A binder for this site on a winged helix-turn-helix domain-containing protein from Betaproteobacteria has a mixed chemical problem to solve: hydrophobic side chains lie among acids, bases and exposed backbone, so it must cover the greasy parts without stranding the polar ones. The binder here is an antibody Fv. Every structure and outcome below comes from a prediction model, and nothing is measured at the bench.

Target: MTAQNQFDPSDTTKGRQRATLYTDLRKGTVSTIHAREVLGIMSPAARIMELRRQGHKIVTRAARVVDAAGVSHRSAIYELIVGAA

Starting design: VH: DVQLQESGPSLVKPSQTLSLTCSVTGDSITYHSWSWIRKFPGNRLEYMGYVYYGGYFFYNPSLKSRISITRDTSKNQYYLDLNSVTTEDTATYYCANSTFSYWGQGTLVTVSA VL: DIVLTQSPATLSVTPGNSVSLSCRASQSIEDFLHWYQQKSHESPRLLIKYANYRASGIPSRFRGRGRGTRFRLSINSVETEDFGMYFCQQYNQEPYTFGGGTKLEIK

Co-folded model of the target and the binder:
């Protein structure tokens, strides 16, 4: 981590996004769909990368989900491994 | 702490629909995936599917569109419907959360005439 | 579907001794494999996530290793509460599949 990243005006928004994402990851898996549509996080992969740099162990896997219209989508699924620092 | 509990009939006749409820406490079911798994006699486990936010889901193709997994967020419950059951659907049915860290205690459903 | 083959089907052990259980996948599943314990009349208990991470509350005598197609669960100094069924499960691709299990029993 560098001091420059701590003073970026958008960093307070990113900080809140990381905190929100972390809270949900402690409850269950979080998909890209969940992060964007429920949490309002437009770049979930970037927030996950930042959480990893903070020392959190987060596994990414791909999964298929089917929507109500029967259309299959691929989505990243994130899972926090608690206590694996 | 999250707790899951299955409920529903223990006996279902062939050709009927098997309907189970999973009641969840300690967390909201709204935003994470919520799964059904069953264990047949002889210790074979089968992942049946999950329901997810926004009407998204996954169903094991082996169930050939007989399966429906739905939810009621106001009751914090999700449901399994398995249509046109046969004796081969006799199993212990479990509900589980998205990380599989929490499982219900399981409910044995016997399909018999 | 990805087939998981567990061996041995039954493993007899005297408490205090160590054992190793095998799970082999029909194709690479990277490290997307979980291990479960299931005792009689209980629900499955998650032991190991993603091949080598112990789940919360799991004693350190349980250790997982492996990647690709070959995975092992080790139990150092087996205790009497460890007897029961052990299953592996893959999360690499749908449908998620389970192994046929290894029964760990007292010798």
């Amino acid at each position: 981590m560098t001091a420059q990243n701590q003073f970026d005006p958008s960093d307070t928004t990113k900080g809140r996004q990381r905190a929100t994402l972390y809270t949900d990851l402690r409850k269950g898996t979080v998909s890209t769909i969940h992060a964007r549509e429920v949490l309002g996080i437009m770049s979930p992969a970037a927030r996950i990368m930042e959480l990893r740099r903070q020392g959190h162990k987060i596994v990414t896997r791909a999964a298929r989900v089917v929507d109500a219209a029967g259309v299959s989508h691929r989505s990243a699924i994130y899972e926090l491994i608690v206590g694996a620092a | 702490d999250v707790q899951l509990q299955e409920s529903g009939p223990s006996l279902v006749k062939p050709s009927q629909t098997l309907s189970l409820t999973c009641s969840v406490t300690g967390d909201s079911i709204t935003y994470h995936s919520w799964s059904w798994i069953r264990k047949f006699p002889g210790n074979r486990l089968e992942y049946m599917g999950y329901v997810y936010y926004g009407g998204y889901f996954f169903y094991n193709p082996s169930l050939k569109s007989r399966i429906s997994i739905t939810r009621d967020t106001s009751k914090n419950q999700y449901y399994l419907d398995l249509n046109s059951v046969t004796t081969e659907d006799t199993a212990t049915y479990y509900c589980a959360n998205s990380t599989f860290s929490y499982w219900g205690q399981g409910t044995l459903v016997t399909v018999s005439a | 579907d990805i087939v998981l083959t567990q061996s041995p089907a039954t493993l007899s052990v005297t408490p205090g001794n160590s054992v190793s259980l095998s799970c082999r996948a029909s194709q690479s599943i990277e490290d997307f494999l979980h291990w479960y314990q299931q005792k009689s009349h209980e629900s499955p208990r998650l032991l190991i996530k993603y091949a080598n991470y112990r789940a919360s509350g799991i004693p350190s005598r349980f250790r997982g290793r492996g990647r690709g197609t070959r995975f092992r669960l080790s139990i150092n100094s087996v205790e009497t509460e460890d007897f029961g069924m052990y299953f592996c499960q893959q999360y690499n691709q749908e449908p998620y599949t389970f192994g046929g299990g290894t029964k760990l029993e007292i010798k």

Numbering is sequential along each chain. Binder residues are marked heavy or light, and unmarked residues belong to the target.

## Round 1

Taken on its own, heavy Y52P appears to disfavor binding in the model. The tyrosine packs on S31 and hydrogen bonds to it and to the H34 backbone. Proline makes no steady contact, and heavy Y50 and heavy F57 lose their packing on V65 and V66. Losing the polar anchor probably loosens the loop, and the starting design stays the running best.

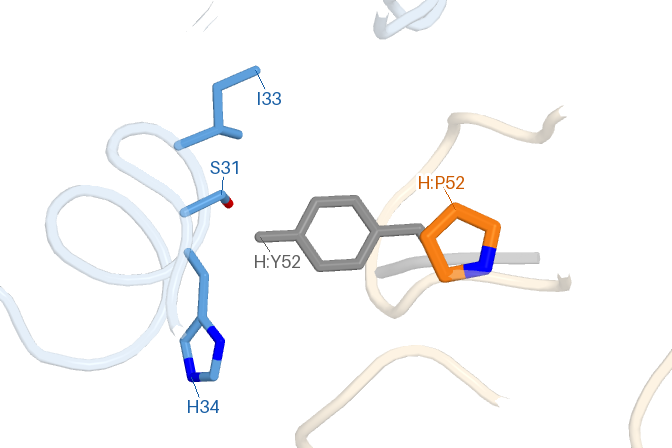
Heavy Y52P near S31, I33 and H34, with the old side chain gray, the new one orange and target residues blue. Each close-up shows one of several predicted models, with close polar atoms joined by dashes; only those that persist from model to model count as bonds in the text.

## Round 2

Once heavy D27S, Y31R and T99I are made, the binder is predicted to bind far more loosely. Heavy Y31 normally lies against H34 and V38, heavy T99 against G28 and E79, while heavy D27 only grazes K27. The variant cannot be placed reliably, so the culprit is unclear. All three are dropped.

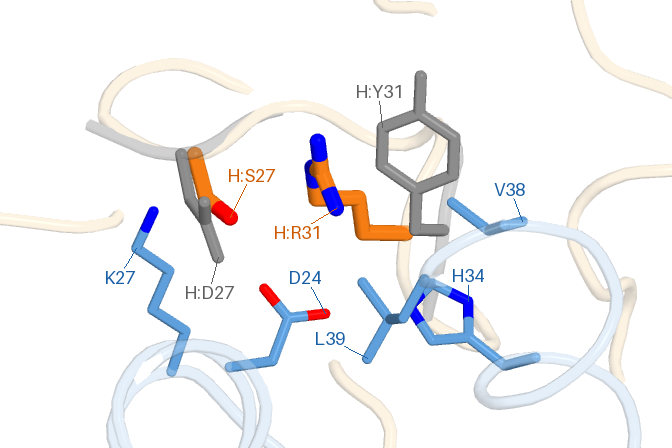
Heavy Y31R and D27S with D24, K27, H34, V38 and L39.

## Round 3

If heavy Y53N, F57I and S98N are made, predicted binding is much poorer, and the set is discarded. The original aromatics cover E37, V38 and V66, and heavy S98 hydrogen bonds to both the side chain and backbone of T29. Asparagine may be too large there, but no dependable complex emerges to show it.

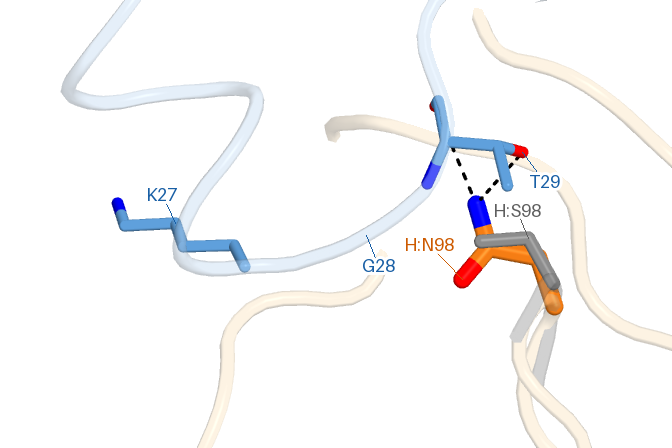
Heavy S98N beside K27, G28 and T29.

## Round 4

Relative to the running best, heavy S33Y with Y53L gives a roughly equivalent predicted binder. Heavy Y33 reaches V65 and I77, where serine only brushes T29. Heavy L53 keeps V38 and trades E37 for H34. The extra hydrophobic contact brings no net gain, and neither is kept.

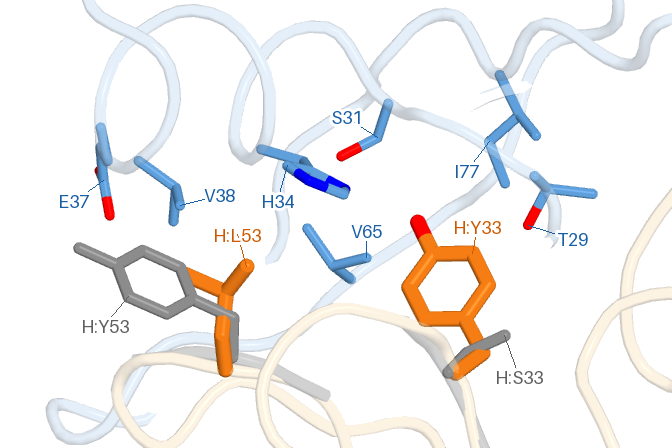
Heavy Y53L and S33Y among H34, E37, V38, V65 and I77.

## Round 5

The modelled outcome of heavy Y56H with light Y53R is a less stable complex, so both are dropped. Histidine keeps I33 and D67 but swaps V65 for V66. The arginine replaces a hydrogen bond to K57 with a nearby like charge. That repulsion is a plausible cost, despite a new salt bridge between light E94 and R61.

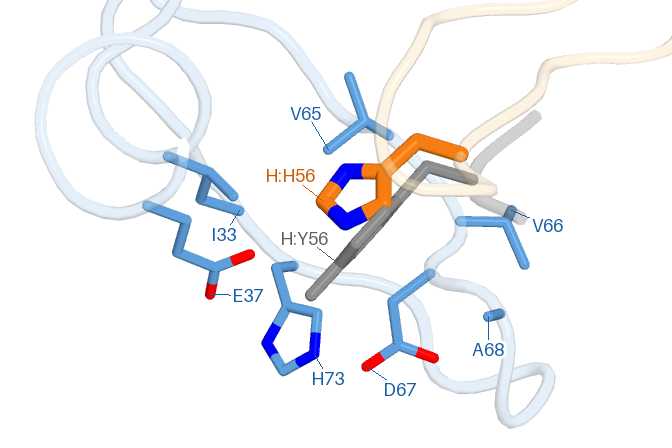
Heavy Y56H with I33, V65, V66 and D67.

## Round 6

With heavy Y52T, heavy F57R and light Y96D, predicted affinity falls sharply, and none is retained. The set disturbs hydrogen-bonding positions facing S31, V66 and R61 at once. Aspartate might seem a natural partner for R61, but the model finds no convincing arrangement in which to judge it.

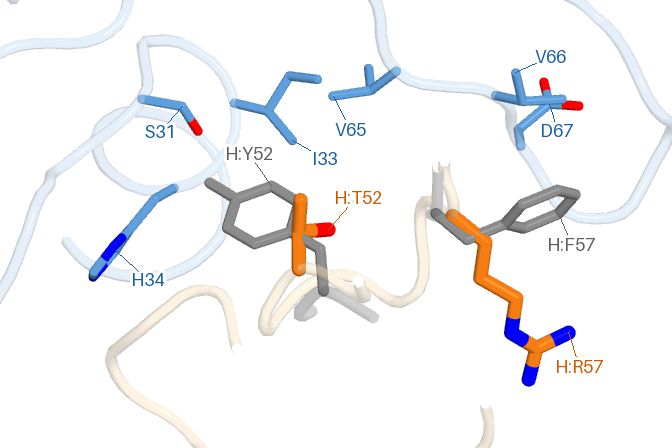
Heavy Y52T and F57R laid onto the running best's pose, near S31, H34 and V66.

## Round 7

Taken together, heavy H32R, heavy Y56L and light E94A appear binding-neutral in the model. Heavy R32 keeps the hydrogen bond to the T29 backbone and adds a salt bridge to D24. Leucine retains V65 and D67 but loses I33, and alanine gives up A63 and R64. Gains and losses may cancel, and the running best stands.

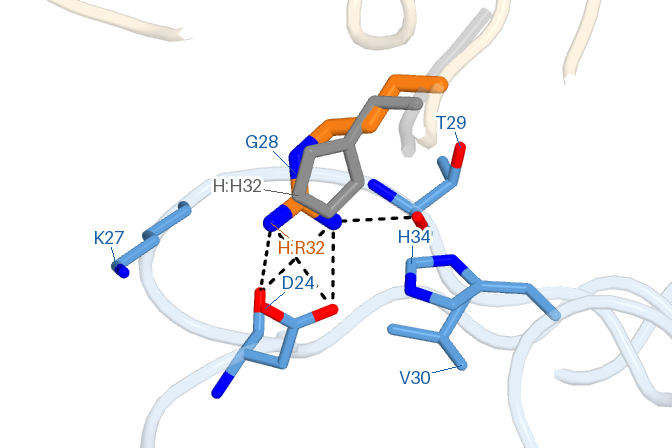
Heavy H32R with D24, K27, G28 and T29.

## Round 8

Once heavy S98N, heavy T99I and light E94G are introduced, predicted binding is far weaker, with no trustworthy pose, and they are set aside. Light E94 lost its contacts in round 7 without net harm, so suspicion falls on the heavy pair. Both also feature in earlier large losses, suggesting little room against G28 and T29, though neither is tested alone.

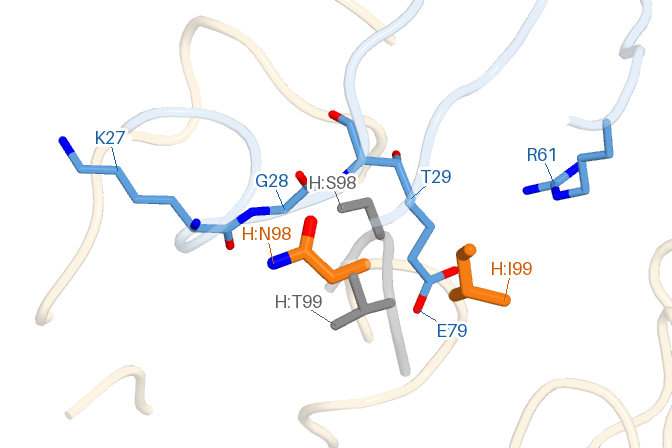
Heavy T99I and S98N laid onto the running best's pose, near G28, T29 and E79.

## Round 9

If heavy G55V and F57L are made, predicted binding is comparable. Valine, like glycine, only skims V66. Leucine loses the packing and backbone pairing that heavy F57 has with V66, while heavy Y52 gains a hydrogen bond to H34. The V66 contact thus looks negotiable, but the pair is not carried forward.

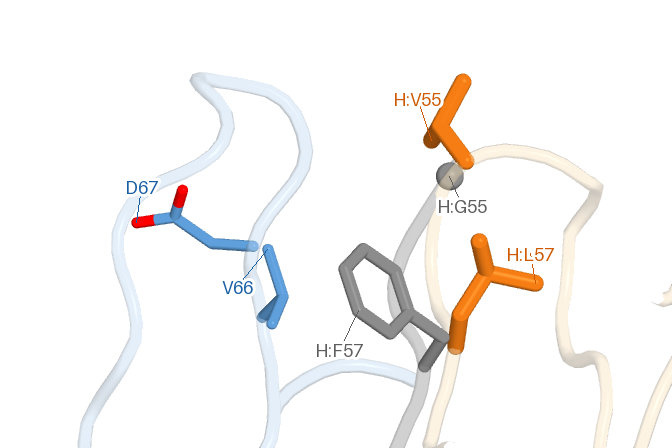
Heavy F57L and G55V beside V66 and D67.

## Round 10

Relative to the running best, light F32K makes a better predicted binder and is adopted. Lysine packs on R61 just as phenylalanine does, and light Y50 now packs there too. Lysine's flexible chain may let its neighbors settle around the arginine, but the contacts do not really explain a gain from pairing like charges.

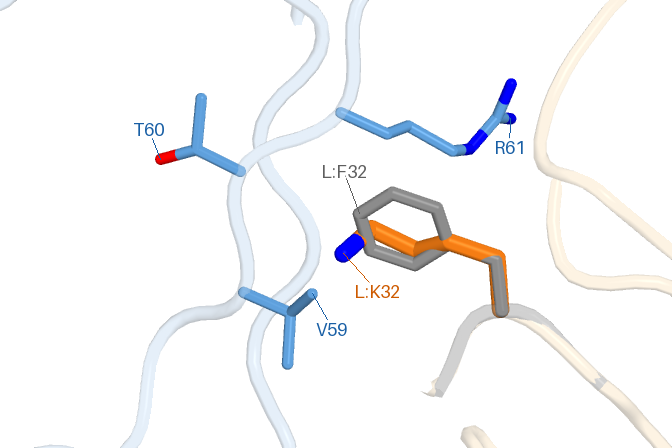
Light F32K with V59, T60 and R61.

## Round 11

The computed outcome of heavy H32I, Y53F and Y56R is a strongly destabilized complex, so the running best stands. In that design, both tyrosines hydrogen bond to E37, and heavy H32 to the T29 backbone. Isoleucine and phenylalanine side chains cannot make such bonds, a possible cause, although the variant's placement is too uncertain to tell.

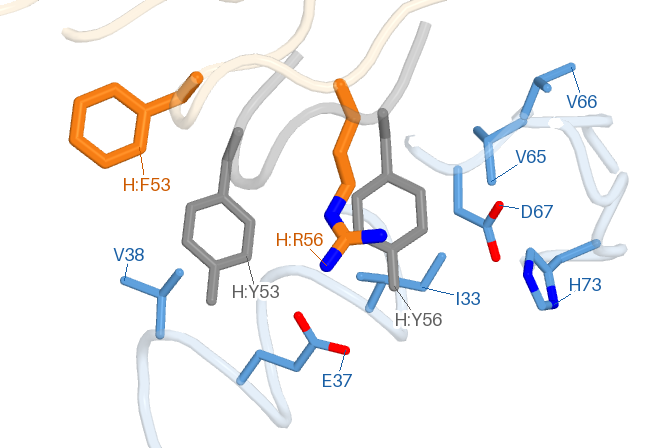
Heavy Y56R and Y53F laid onto the running best's pose, near I33, E37, V38 and D67.

## Round 12

For heavy F57Y with light Y91V, predicted affinity rises, and both join the running best. Tyrosine preserves the packing and backbone pairing with V66, and valine still packs on R61. Heavy Y50 even loses its hydrogen bond to the R64 backbone. The contacts leave the gain unexplained, and neither substitution can claim it alone.

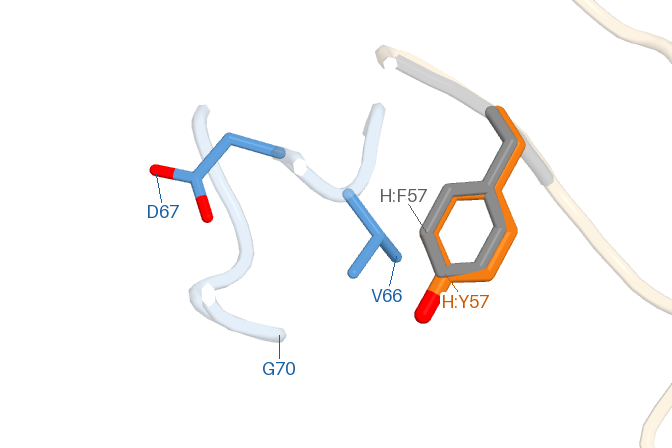
Heavy F57Y near V66, D67 and G70.

## Round 13

Taken on its own, light N52K appears binding-neutral in the prediction and is not kept. Neither side chain holds any steady contact with the target, which probably explains why the added charge matters so little.

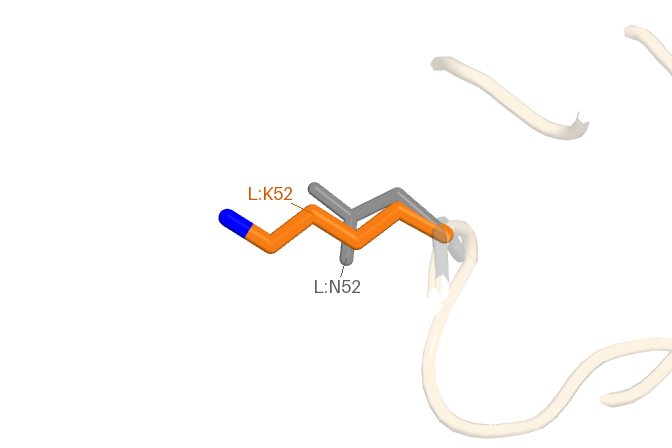
Light N52K, with no target residue close enough to draw.

## Round 14

Once heavy S33L, Y52D and Y53P are in place, the binder is predicted to bind more tightly, and all three are kept. Leucine reaches I77. Aspartate gives up the tyrosine's bond to H34 but keeps the one to S31, which proline could not in round 1. Heavy P53 sheds I33 and E37 yet packs on H34 and V38, while heavy H32 gains contact with H34 and heavy Y56 with V66. The smaller residues may seat the loop better, but the credit belongs to the set.

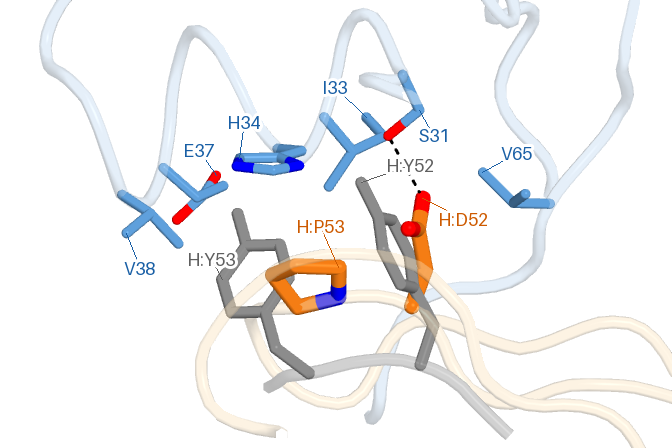
Heavy Y53P and Y52D with S31, H34, E37 and V38.

## Round 15

If heavy T30V and light Y53F are made, predicted binding is about the same, and neither is retained. Heavy V30 stays marginal to V38, like the threonine. Phenylalanine loses the hydrogen bond to K57 but still packs on K57 and I81, suggesting the ring matters more than its hydroxyl.

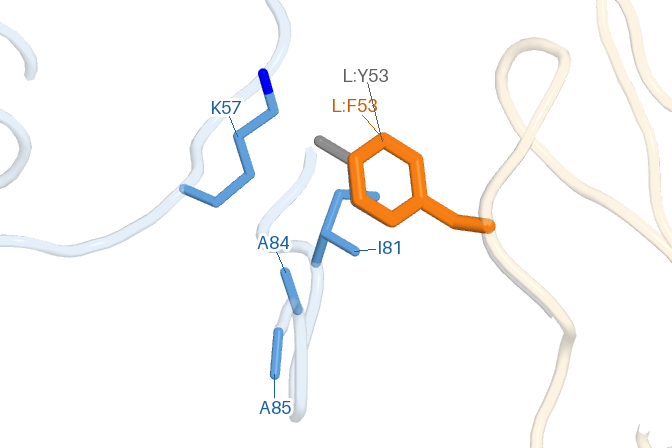
Light Y53F with K57, I81, A84 and A85.

## Round 16

Relative to the running best, heavy D52T, light Y50V and light E94F make a far poorer predicted binder with no reliable pose, and are rejected. Light Y50 packs on V59, E79 and I81 and hydrogen bonds to R61 and E79, a span valine is unlikely to match. The bonds from heavy D52 to S31 and light E94 to the R64 backbone are also at stake, so blame cannot be assigned.

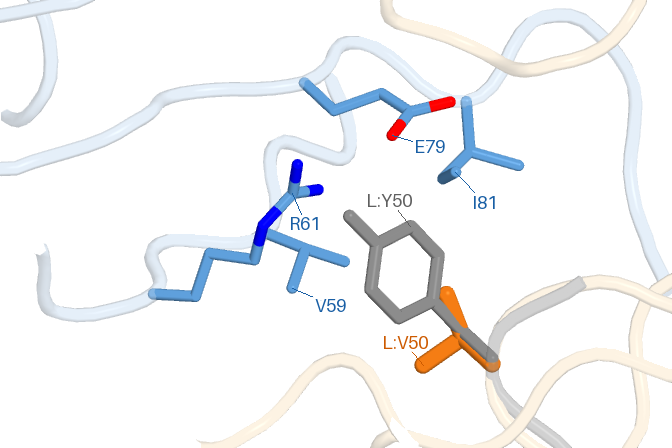
Light Y50V laid onto the running best's pose, near V59, R61, E79 and I81.

## What this target wants

The best design overall comes from round 14 and carries heavy S33L, Y52D, Y53P and F57Y with light F32K and Y91V. It is predicted to bind far better than the start, with a confidently modelled interface.

Final design: VH: DVQLQESGPSLVKPSQTLSLTCSVTGDSITYHLWSWIRKFPGNRLEYMGYVDPGGYYFYNPSLKSRISITRDTSKNQYYLDLNSVTTEDTATYYCANSTFSYWGQGTLVTVSA VL: DIVLTQSPATLSVTPGNSVSLSCRASQSIEDKLHWYQQKSHESPRLLIKYANYRASGIPSRFRGRGRGTRFRLSINSVETEDFGMYFCQQVNQEPYTFGGGTKLEIK

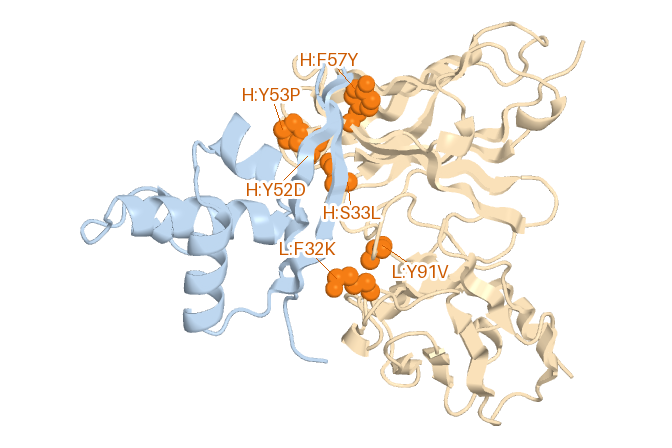
The final complex, target pale blue and binder pale orange, with side chains that differ from the start as orange spheres.

On the heavy side, the predictions favor small polar residues at heavy S98 and T99 against G28 and T29, a hydrogen-bond donor at heavy H32, and a partner for S31 at heavy D52. Heavy Y31 and P53 cover H34 and V38, heavy L33 supplies a hydrophobe for I77, and heavy Y50, Y56 and Y57 lay aromatic rings along V65 and V66.

On the light side, they favor light Y50 bridging R61 and E79, light K49 pairing with E79, and an aromatic at light Y53 over K57 and I81. Light K32 and V91 pack around R61, while light Y96 hydrogen bonds to it.

The clearest thing to avoid is proline in place of heavy Y52. Bulkier residues at heavy S98 and T99, threonine for heavy D52, a positive charge facing K57 and shrinking light Y50 also look unfavorable, though each is seen only alongside other substitutions.